A phenylalanine sits among charged residues on a helix of a DUF4878 domain-containing protein from Campylobacter, offering an aromatic surface beside glutamates, aspartates and a lysine. This protein is the target, and the binder is a helical miniprotein of 80 residues.

Target sequence: MAYGSSNPEDLAKNFTKDLYSGDTKSVMSYIDLSEAKSDEEKTFVSDKITQVVAENAAKAKRMGGVKDIQIEEKTINKDSAKIRVLVLFNNDNNQSSNVFLAKKDRKWLVLLK

Starting binder: MIDYLKLYQELRRELSFVKDEESLRKVVRRALKRNKIEVPENLEEAVREMRRIVRDFKRFERRYLGRIYRMGGLPVPEED

The predicted pose of the binder on its target:
Amino acid sequence: MAYGSSNPEDLAKNFTKDLYSGDTKSVMSYIDLSEAKSDEEKTFVSDKITQVVAENAAKAKRMGGVKDIQIEEKTINKDSAKIRVLVLFNNDNNQSSNVFLAKKDRKWLVLLK
Amino acid sequence: MIDYLKLYQELRRELSFVKDEESLRKVVRRALKRNKIEVPENLEEAVREMRRIVRDFKRFERRYLGRIYRMGGLPVPEED
């Protein structure tokens, strides 16, 4: 039983997988949300992430679902990382995207800022 | 007297589809009626405050959530 990933590669892949599977709870758990301080900001963030996750899940479903997730490139430093992931869909389309990560308090988090 | 931030919270989804001033005015008027708040003949203050709050959250989103669309390959919404 792993508590989150100890490396940014696994986190980037898990984040991407959960994004396309519509797992909003897991997606939110990976993200650095420290800039949402007020209750209103927290609600706004939760609603926006829920919306984007749903849209990505719908996109993936239209392409037959995710077939595979691969790392195309990575730059990993002590407390920061940039991971380019390639998503292969079952309809033979693919999508490349960058995941930016930072290590805070010994834990890697996804950055959306 | 009107709590525009609370009104914004209620209207979040509707406001994401508003494209022009008249549409915003209609959404605001409808929300005031739903909350049993007397609707003034001139909605300009309510519309102005709602527009300001929407703008503030768009700025927050751009500054602190700017990558969320691109990580899945979704187009970044253009909102003015």

All structures and binding effects here are predicted by computer, and none is measured in a laboratory. Each trial makes its swaps in the parent sequence, the best design so far, and is compared with it. Swaps carry forward only where a new parent sequence is announced.

Trial 1. What does Gln9Leu/Tyr64Arg/Arg67Tyr do to the starting binder?

Result: Computed binding goes down sharply, and no reliable bound structure emerges. In the parent sequence, Gln9 of helix 1 only grazes the target. On helix 3, Tyr64 rests against target Glu35, while Arg67 touches target Phe100 and hydrogen-bonds to the backbone of target Leu112 and Lys113. Disturbing these helix 3 contacts is a plausible cause.

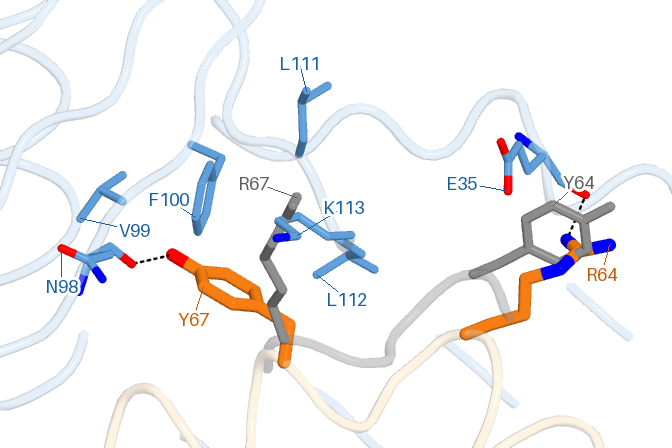
Arg67Tyr and Tyr64Arg, with old side chains gray, new ones orange, and target residues including Glu35, Phe100 and Leu112 blue. Throughout, dashed lines are the polar contacts of just the one model drawn; a bond that most other predictions lack is treated as absent in the text.

Trial 2. How does the complex respond to Leu65Phe/Leu74Ile?

Result: The pair is predicted to destabilize the complex. In the binder's loop, Ile74 keeps leucine's contacts with target Val52, Glu55 and Asn56. On helix 3, Phe65 stays against target Lys48 but trades target Leu112 for Phe44, and binder Ile68 also loses Leu112. The larger ring may disrupt this hydrophobic packing.

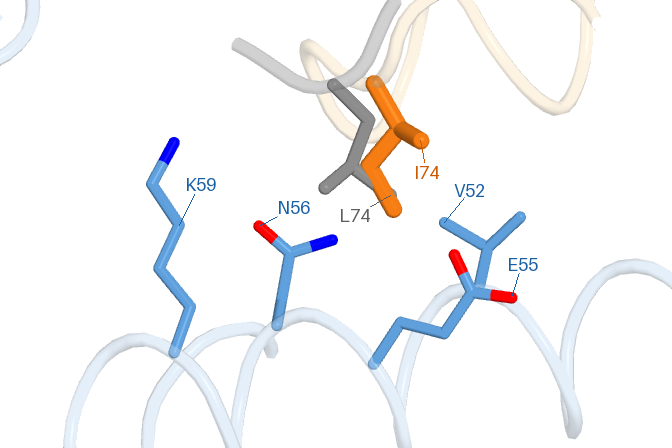
Leu74Ile beside target Val52, Glu55, Asn56 and Lys59.

Trial 3. What follows from Phe60Arg/Tyr69Lys?

Result: A large fall in computed binding, with no dependable placement of the binder. Its Phe60 normally lies among target Glu35, Ala36, Glu41, Phe44 and Val45, while its Tyr69 covers target Val52 and hydrogen-bonds to Lys48. Flexible, charged side chains probably replace these rings poorly, even with acidic residues nearby.

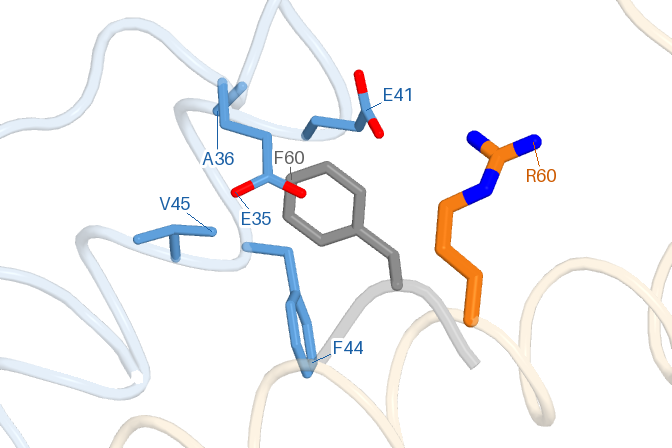
Phe60Arg with target Glu35, Ala36, Glu41, Phe44 and Val45.

Trial 4. How does Leu65Phe/Gly73Thr fare?

Result: It is predicted to destabilize the complex greatly, leaving the bound arrangement uncertain. Binder Leu65, which touches target Lys48 and Leu112, is again replaced. Binder Gly73 only brushes target Lys59 and Gln95, but glycine permits backbone shapes that threonine resists, so the loop may suffer too.

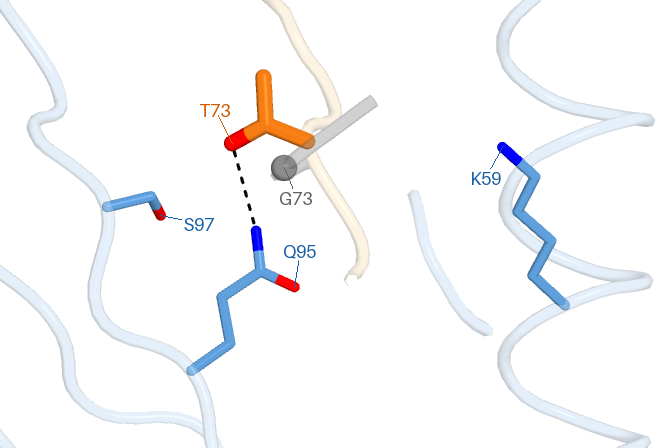
Gly73Thr near target Lys59, Gln95 and Ser97.

Trial 5. What happens with Gly72Val/Gly73Glu, where helix 3 meets the loop?

Result: Computed binding goes down. Binder Gly72 lightly touches target Leu19, Tyr20, Asn56 and Gln95, whereas valine settles against target Val52. Binder Glu73 finds no lasting partner, the binder shifts, and its Ile68 leaves target Leu112. The added bulk may be hard to accommodate here.

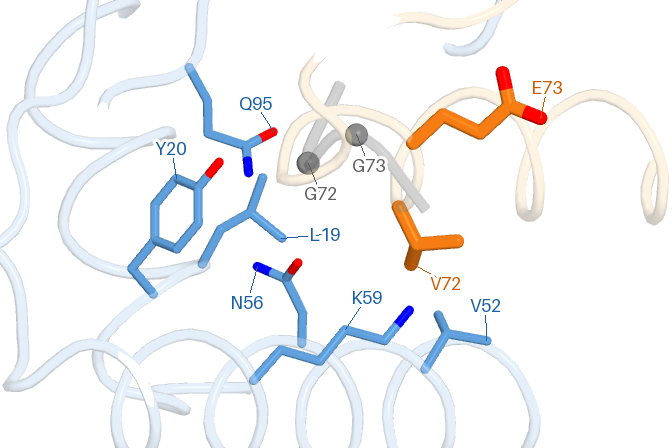
Gly72Val and Gly73Glu among target Leu19, Val52, Asn56 and Gln95.

Trial 6. What is the effect of Arg12Lys/Phe60Tyr?

Result: These swaps are predicted to stabilize the complex, and the variant becomes the parent sequence. On helix 1, Arg12 lies against target Asp47, while its replacement sits near the like-charged target Lys48. Binder Tyr60 keeps target Glu41 and Phe44, adds Glu40, and leaves Glu35, Ala36 and Val45. The binder moves, and its Arg52 forms a salt bridge with target Glu40, although its Glu49 and Asp56 also approach that acid. These mixed changes do not clearly explain the gain.

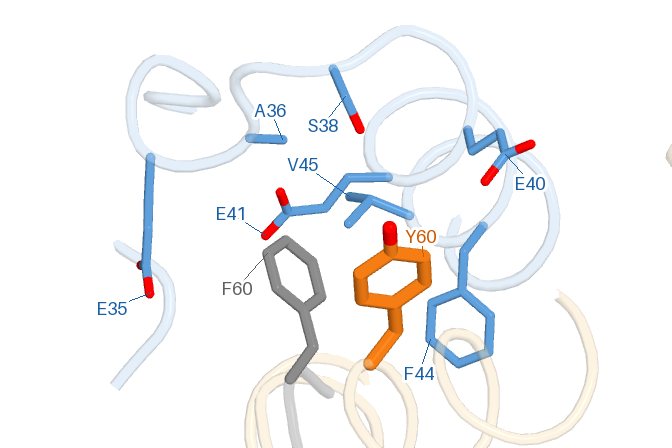
Phe60Tyr with target Glu35, Glu40, Glu41 and Phe44.

Trial 7. Where does Glu61Asp/Arg67Tyr/Met71Val lead?

Result: Computed binding drops steeply, and the binder has no convincing position. In the parent sequence, Glu61 touches target Phe44, Arg67 forms a salt bridge with target Glu35, and Met71 reaches target Phe15, Ile31, Val110 and Leu112. Lost charge and shortened reach could both contribute.

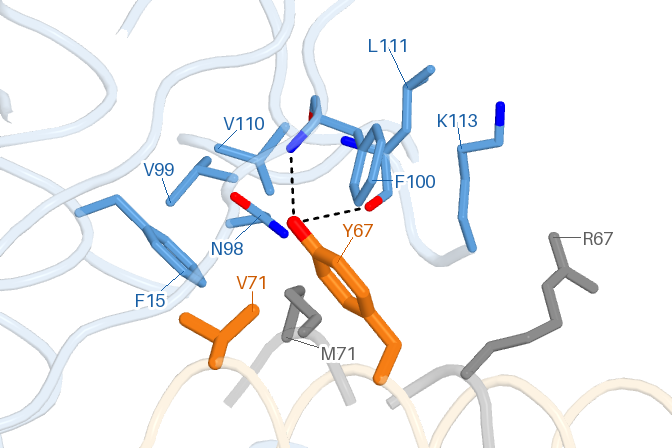
Arg67Tyr and Met71Val beside target Phe15, Phe100, Val110 and Lys113.

Trial 8. What comes of Ile53Leu/Tyr60Phe?

Result: The complex is predicted to be less stable. On helix 3, Ile53 skims target Glu40, while Leu53 has no steady contact. Binder Phe60 keeps target Glu41 and Phe44 but exchanges Glu40 for Ala36 and Val45. Target Glu40 now meets binder Tyr8 and Gln9 instead of Leu5, a rearrangement with no obvious reason to be worse.

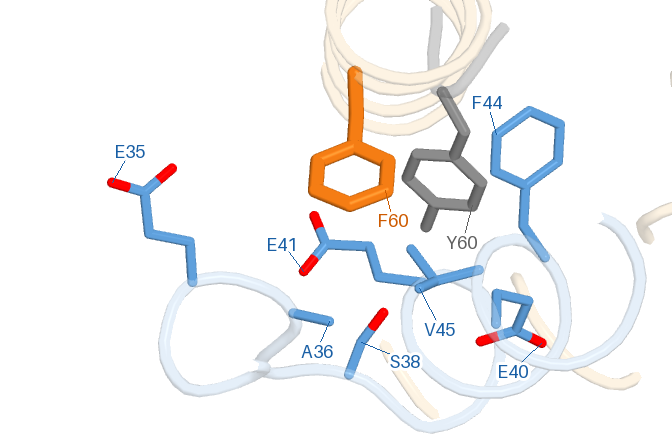
Tyr60Phe among target Ala36, Glu40, Glu41, Phe44 and Val45.

Trial 9. How does Tyr64Arg/Arg70Glu affect binding?

Result: Strong destabilization is predicted, with no trustworthy bound structure. Binder Tyr64 spreads across target Glu35, Glu41, Phe44 and Val45 and hydrogen-bonds to Glu41, a fit that arginine probably cannot reproduce. Binder Arg70 only grazes target Lys113, but reversing its charge may also matter.

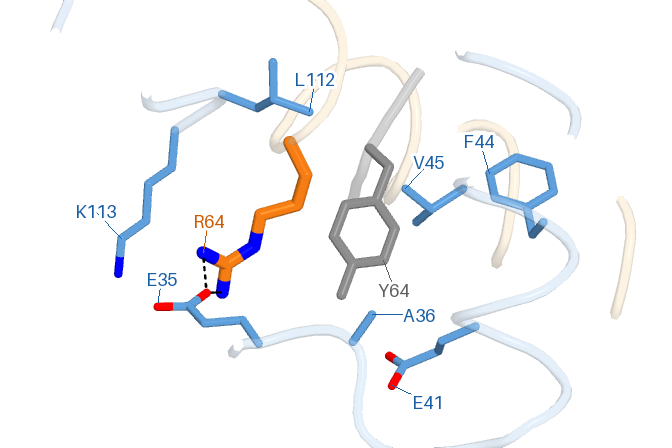
Tyr64Arg with target Glu35, Glu41, Phe44 and Val45.

Trial 10. What about Lys12Arg/Arg70Glu?

Result: Computed binding goes far down. Binder Arg12 gains a salt bridge with target Asp47, but the binder shifts and its Arg52 loses the bridge to target Glu40. Binder position 70 exchanges a faint contact with target Lys113 for one with Ser97. Arg70Glu appears in both this loss and the previous one, which makes it suspect, though it is not tested alone.

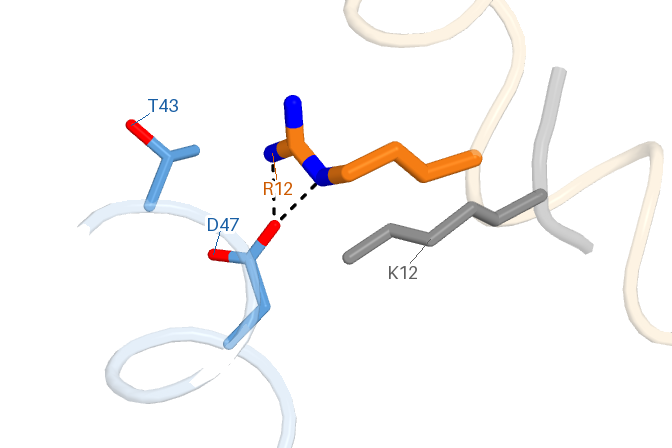
Lys12Arg near target Thr43 and Asp47, with the old binder overlaid on the new pose.

Trial 11. What does Lys12Arg/Phe57Tyr do?

Result: Computed binding is essentially unchanged. Binder Arg12, like the lysine before it, sits near target Lys48. On helix 3, Tyr57 keeps phenylalanine's contact with target Phe44 but loses Glu40, as does binder Leu5. Keeping a ring against Phe44 may be enough in this combination.

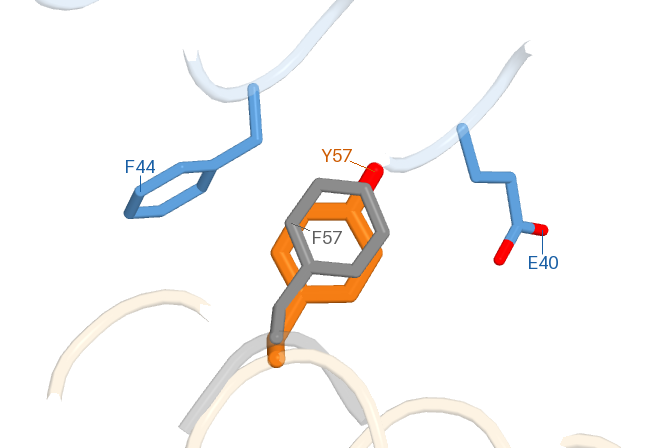
Phe57Tyr beside target Glu40 and Phe44.

Trial 12. How does the binder take Leu5Glu/Lys12Tyr/Leu65Pro?

Result: The swaps are predicted to destabilize the complex severely, and no clear binding mode remains. Binder Leu5 rests on target Glu40 and Thr43, where glutamate could be repelled. Proline replaces the leucine against target Lys48 and may distort helix 3, since it cannot donate a backbone hydrogen bond. The effect of binder Tyr12 cannot be separated.

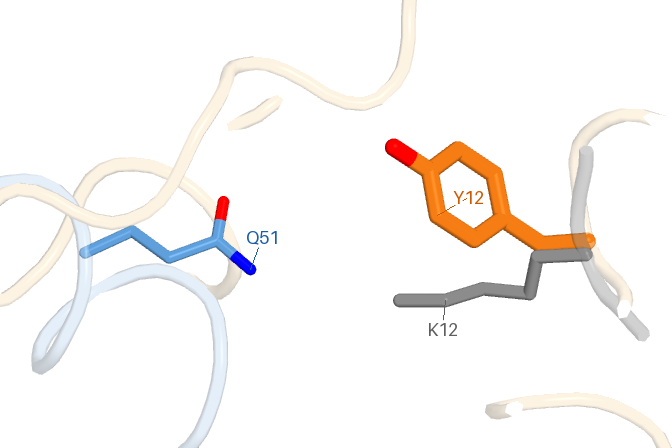
Lys12Tyr near target Gln51, with the variant overlaid on the earlier design's pose.

Trial 13. What happens with Tyr60Arg/Arg67Glu?

Result: There is a large drop in computed binding. Binder Arg60 forms a salt bridge with target Glu41 but gives up the ring's packing, including that on Phe44. Binder Glu67 still touches target Leu112 and Lys113, yet loses the bridge to Glu35 and the hydrogen bond to Leu112. Binder Arg52 also parts from target Glu40. The new charge pair apparently cannot repay these losses.

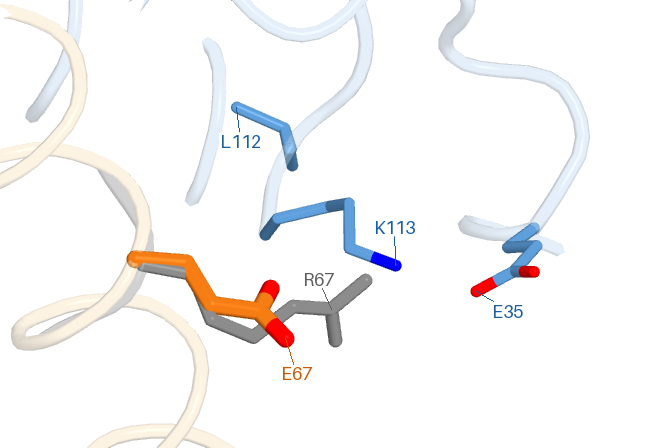
Arg67Glu with target Glu35, Leu112 and Lys113.

Trial 14. How does Ile53Leu/Tyr60Phe/Gly72Ala fare?

Result: Computed binding goes up, making this the parent sequence. Binder Leu53 still skims target Glu40, and Phe60 keeps tyrosine's partners. Binder Ala72 retains the backbone hydrogen bond to target Asn56 and adds packing against Leu19 and Val52, while binder Leu5 moves from target Glu40 to Phe44.

Trial 8 makes the same swaps without Gly72Ala and loses ground, so alanine makes the difference in this background. Its methyl group probably fills a small hydrophobic space and supports the helix. The branched valine of trial 5 may be too large, though that trial also changes binder Gly73.

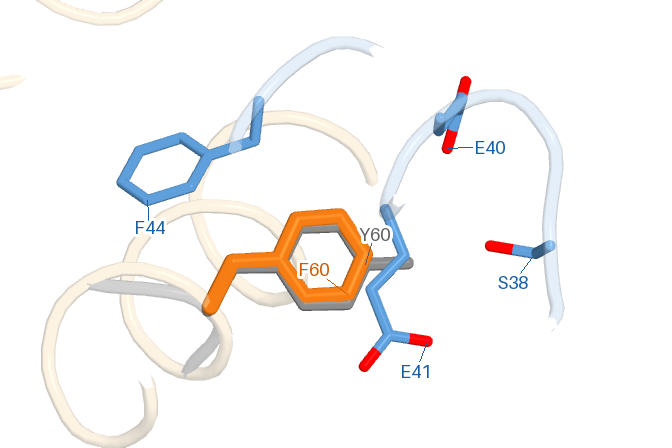
Tyr60Phe beside target Ser38, Glu40, Glu41 and Phe44.

Trial 15. What is the effect of Gln9Met/Lys12Arg on helix 1?

Result: Marked destabilization of the complex is predicted. Binder position 9 goes from grazing target Lys48 to lying against Glu40, and position 12 from no steady contact to brushing target Phe44. Binder Leu5 leaves that ring, and binder Arg52 loses its bridge to target Glu40. These losses may outweigh a new hydrogen bond from binder Tyr64 to target Glu35.

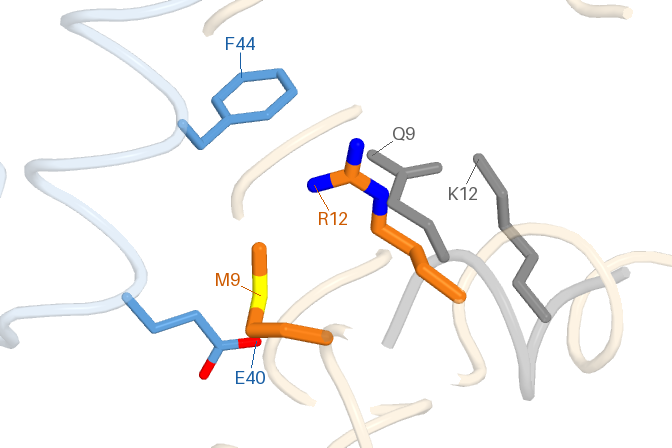
Gln9Met and Lys12Arg near target Glu40 and Phe44, with the old binder overlaid on the new pose.

Trial 16. What follows from Gln9Met/Leu11Val?

Result: The pair is predicted to stabilize the complex and gives a new parent sequence. Where binder Gln9 only grazes the target, Met9 now lies along target Thr43 and Asp47, and binder Leu5 moves from target Phe44 to Asp39, Glu40 and Thr43. Binder Asp3 and Asp56 no longer sit close to target acids. Neither leucine nor valine at binder position 11 steadily touches the target, so that swap may act through the seating of helix 1. Given trial 15, methionine's value seems to depend on its neighbors.

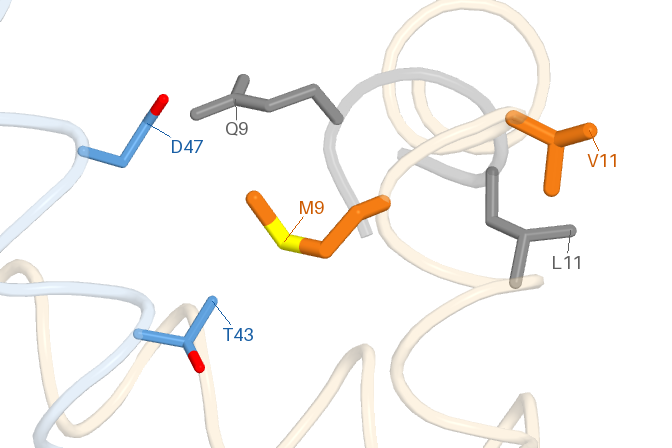
Gln9Met and Leu11Val with target Thr43 and Asp47, the old binder overlaid on the new pose.

Trial 17. How does the complex respond to Leu5Met/Phe57Tyr?

Result: Computed binding goes down. Binder Met5 keeps only target Glu40, and binder Tyr57 only target Phe44. Binder Met9 loses target Thr43 and Asp47, and the parent sequence's salt bridge from Lys12 to target Asp47 breaks. Since Phe57Tyr is tolerated in trial 11, Leu5Met may be what loosens helix 1, although the backgrounds differ.

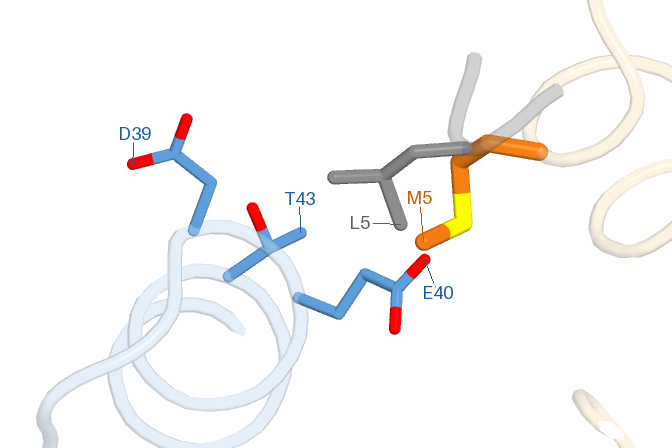
Leu5Met beside target Asp39, Glu40 and Thr43.

Trial 18. What comes of Leu5Val/Arg67Met?

Result: These swaps are predicted to destabilize the complex greatly. The shorter Val5 makes no steady target contact, and binder Met9 and Lys12 both lose target Asp47. Binder Met67 preserves packing against target Leu112 and Lys113 but lacks arginine's salt bridge to Glu35 and hydrogen bond to Leu112. Both helices probably contribute to the loss.

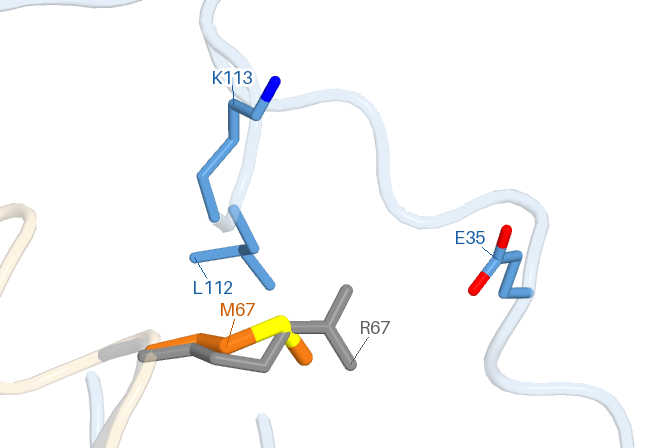
Arg67Met with target Glu35, Leu112 and Lys113.

The best design overall comes from trial 16. It differs from the start by Gln9Met/Leu11Val/Arg12Lys/Ile53Leu/Gly72Ala, its computed binding is far better, and its interface is predicted with confidence.

Final binder: MIDYLKLYMEVKRELSFVKDEESLRKVVRRALKRNKIEVPENLEEAVREMRRLVRDFKRFERRYLGRIYRMAGLPVPEED

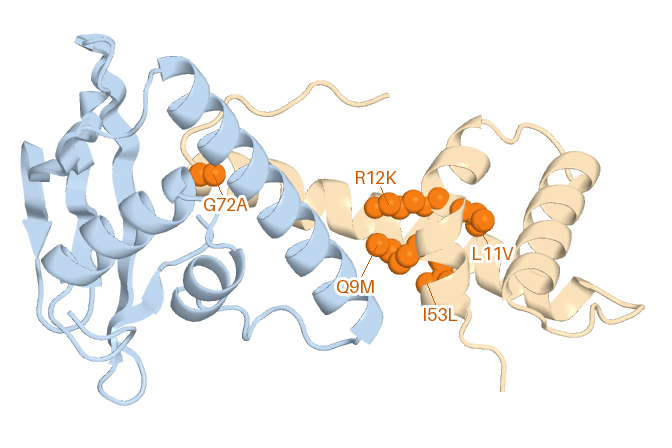
The whole final complex, with the target pale blue, the binder pale orange, and side chains that differ from the start as orange spheres.

The predictions favor a binder whose helix 3 carries most of the interface. Aromatic side chains at binder positions 57, 60 and 64 gather around target Phe44. Farther along, binder Ile68, Met71 and Leu74 cover a largely hydrophobic surface that includes target Phe15, Val52 and Leu112. The best isolated evidence supports a small alanine at binder position 72, against target Leu19 and Val52.

Around this core, the predictions favor positive side chains facing the target's acids: binder Lys12 with Asp47, Arg52 with Glu40, Arg63 with Glu35 and Glu41, and Arg67 with Glu35. On helix 1, they favor Leu5 and, in company with Val11, Met9 beside target Thr43.

What to avoid is less certain, because the swaps come in groups. Computed binding falls in every variant that replaces binder Leu5, Leu65, Arg67 or Gly73, puts arginine in place of the rings at 60 or 64, or turns Arg70 into glutamate. Even on this acidic surface, the predictions favor salt bridges that accompany aromatic packing over those that replace it.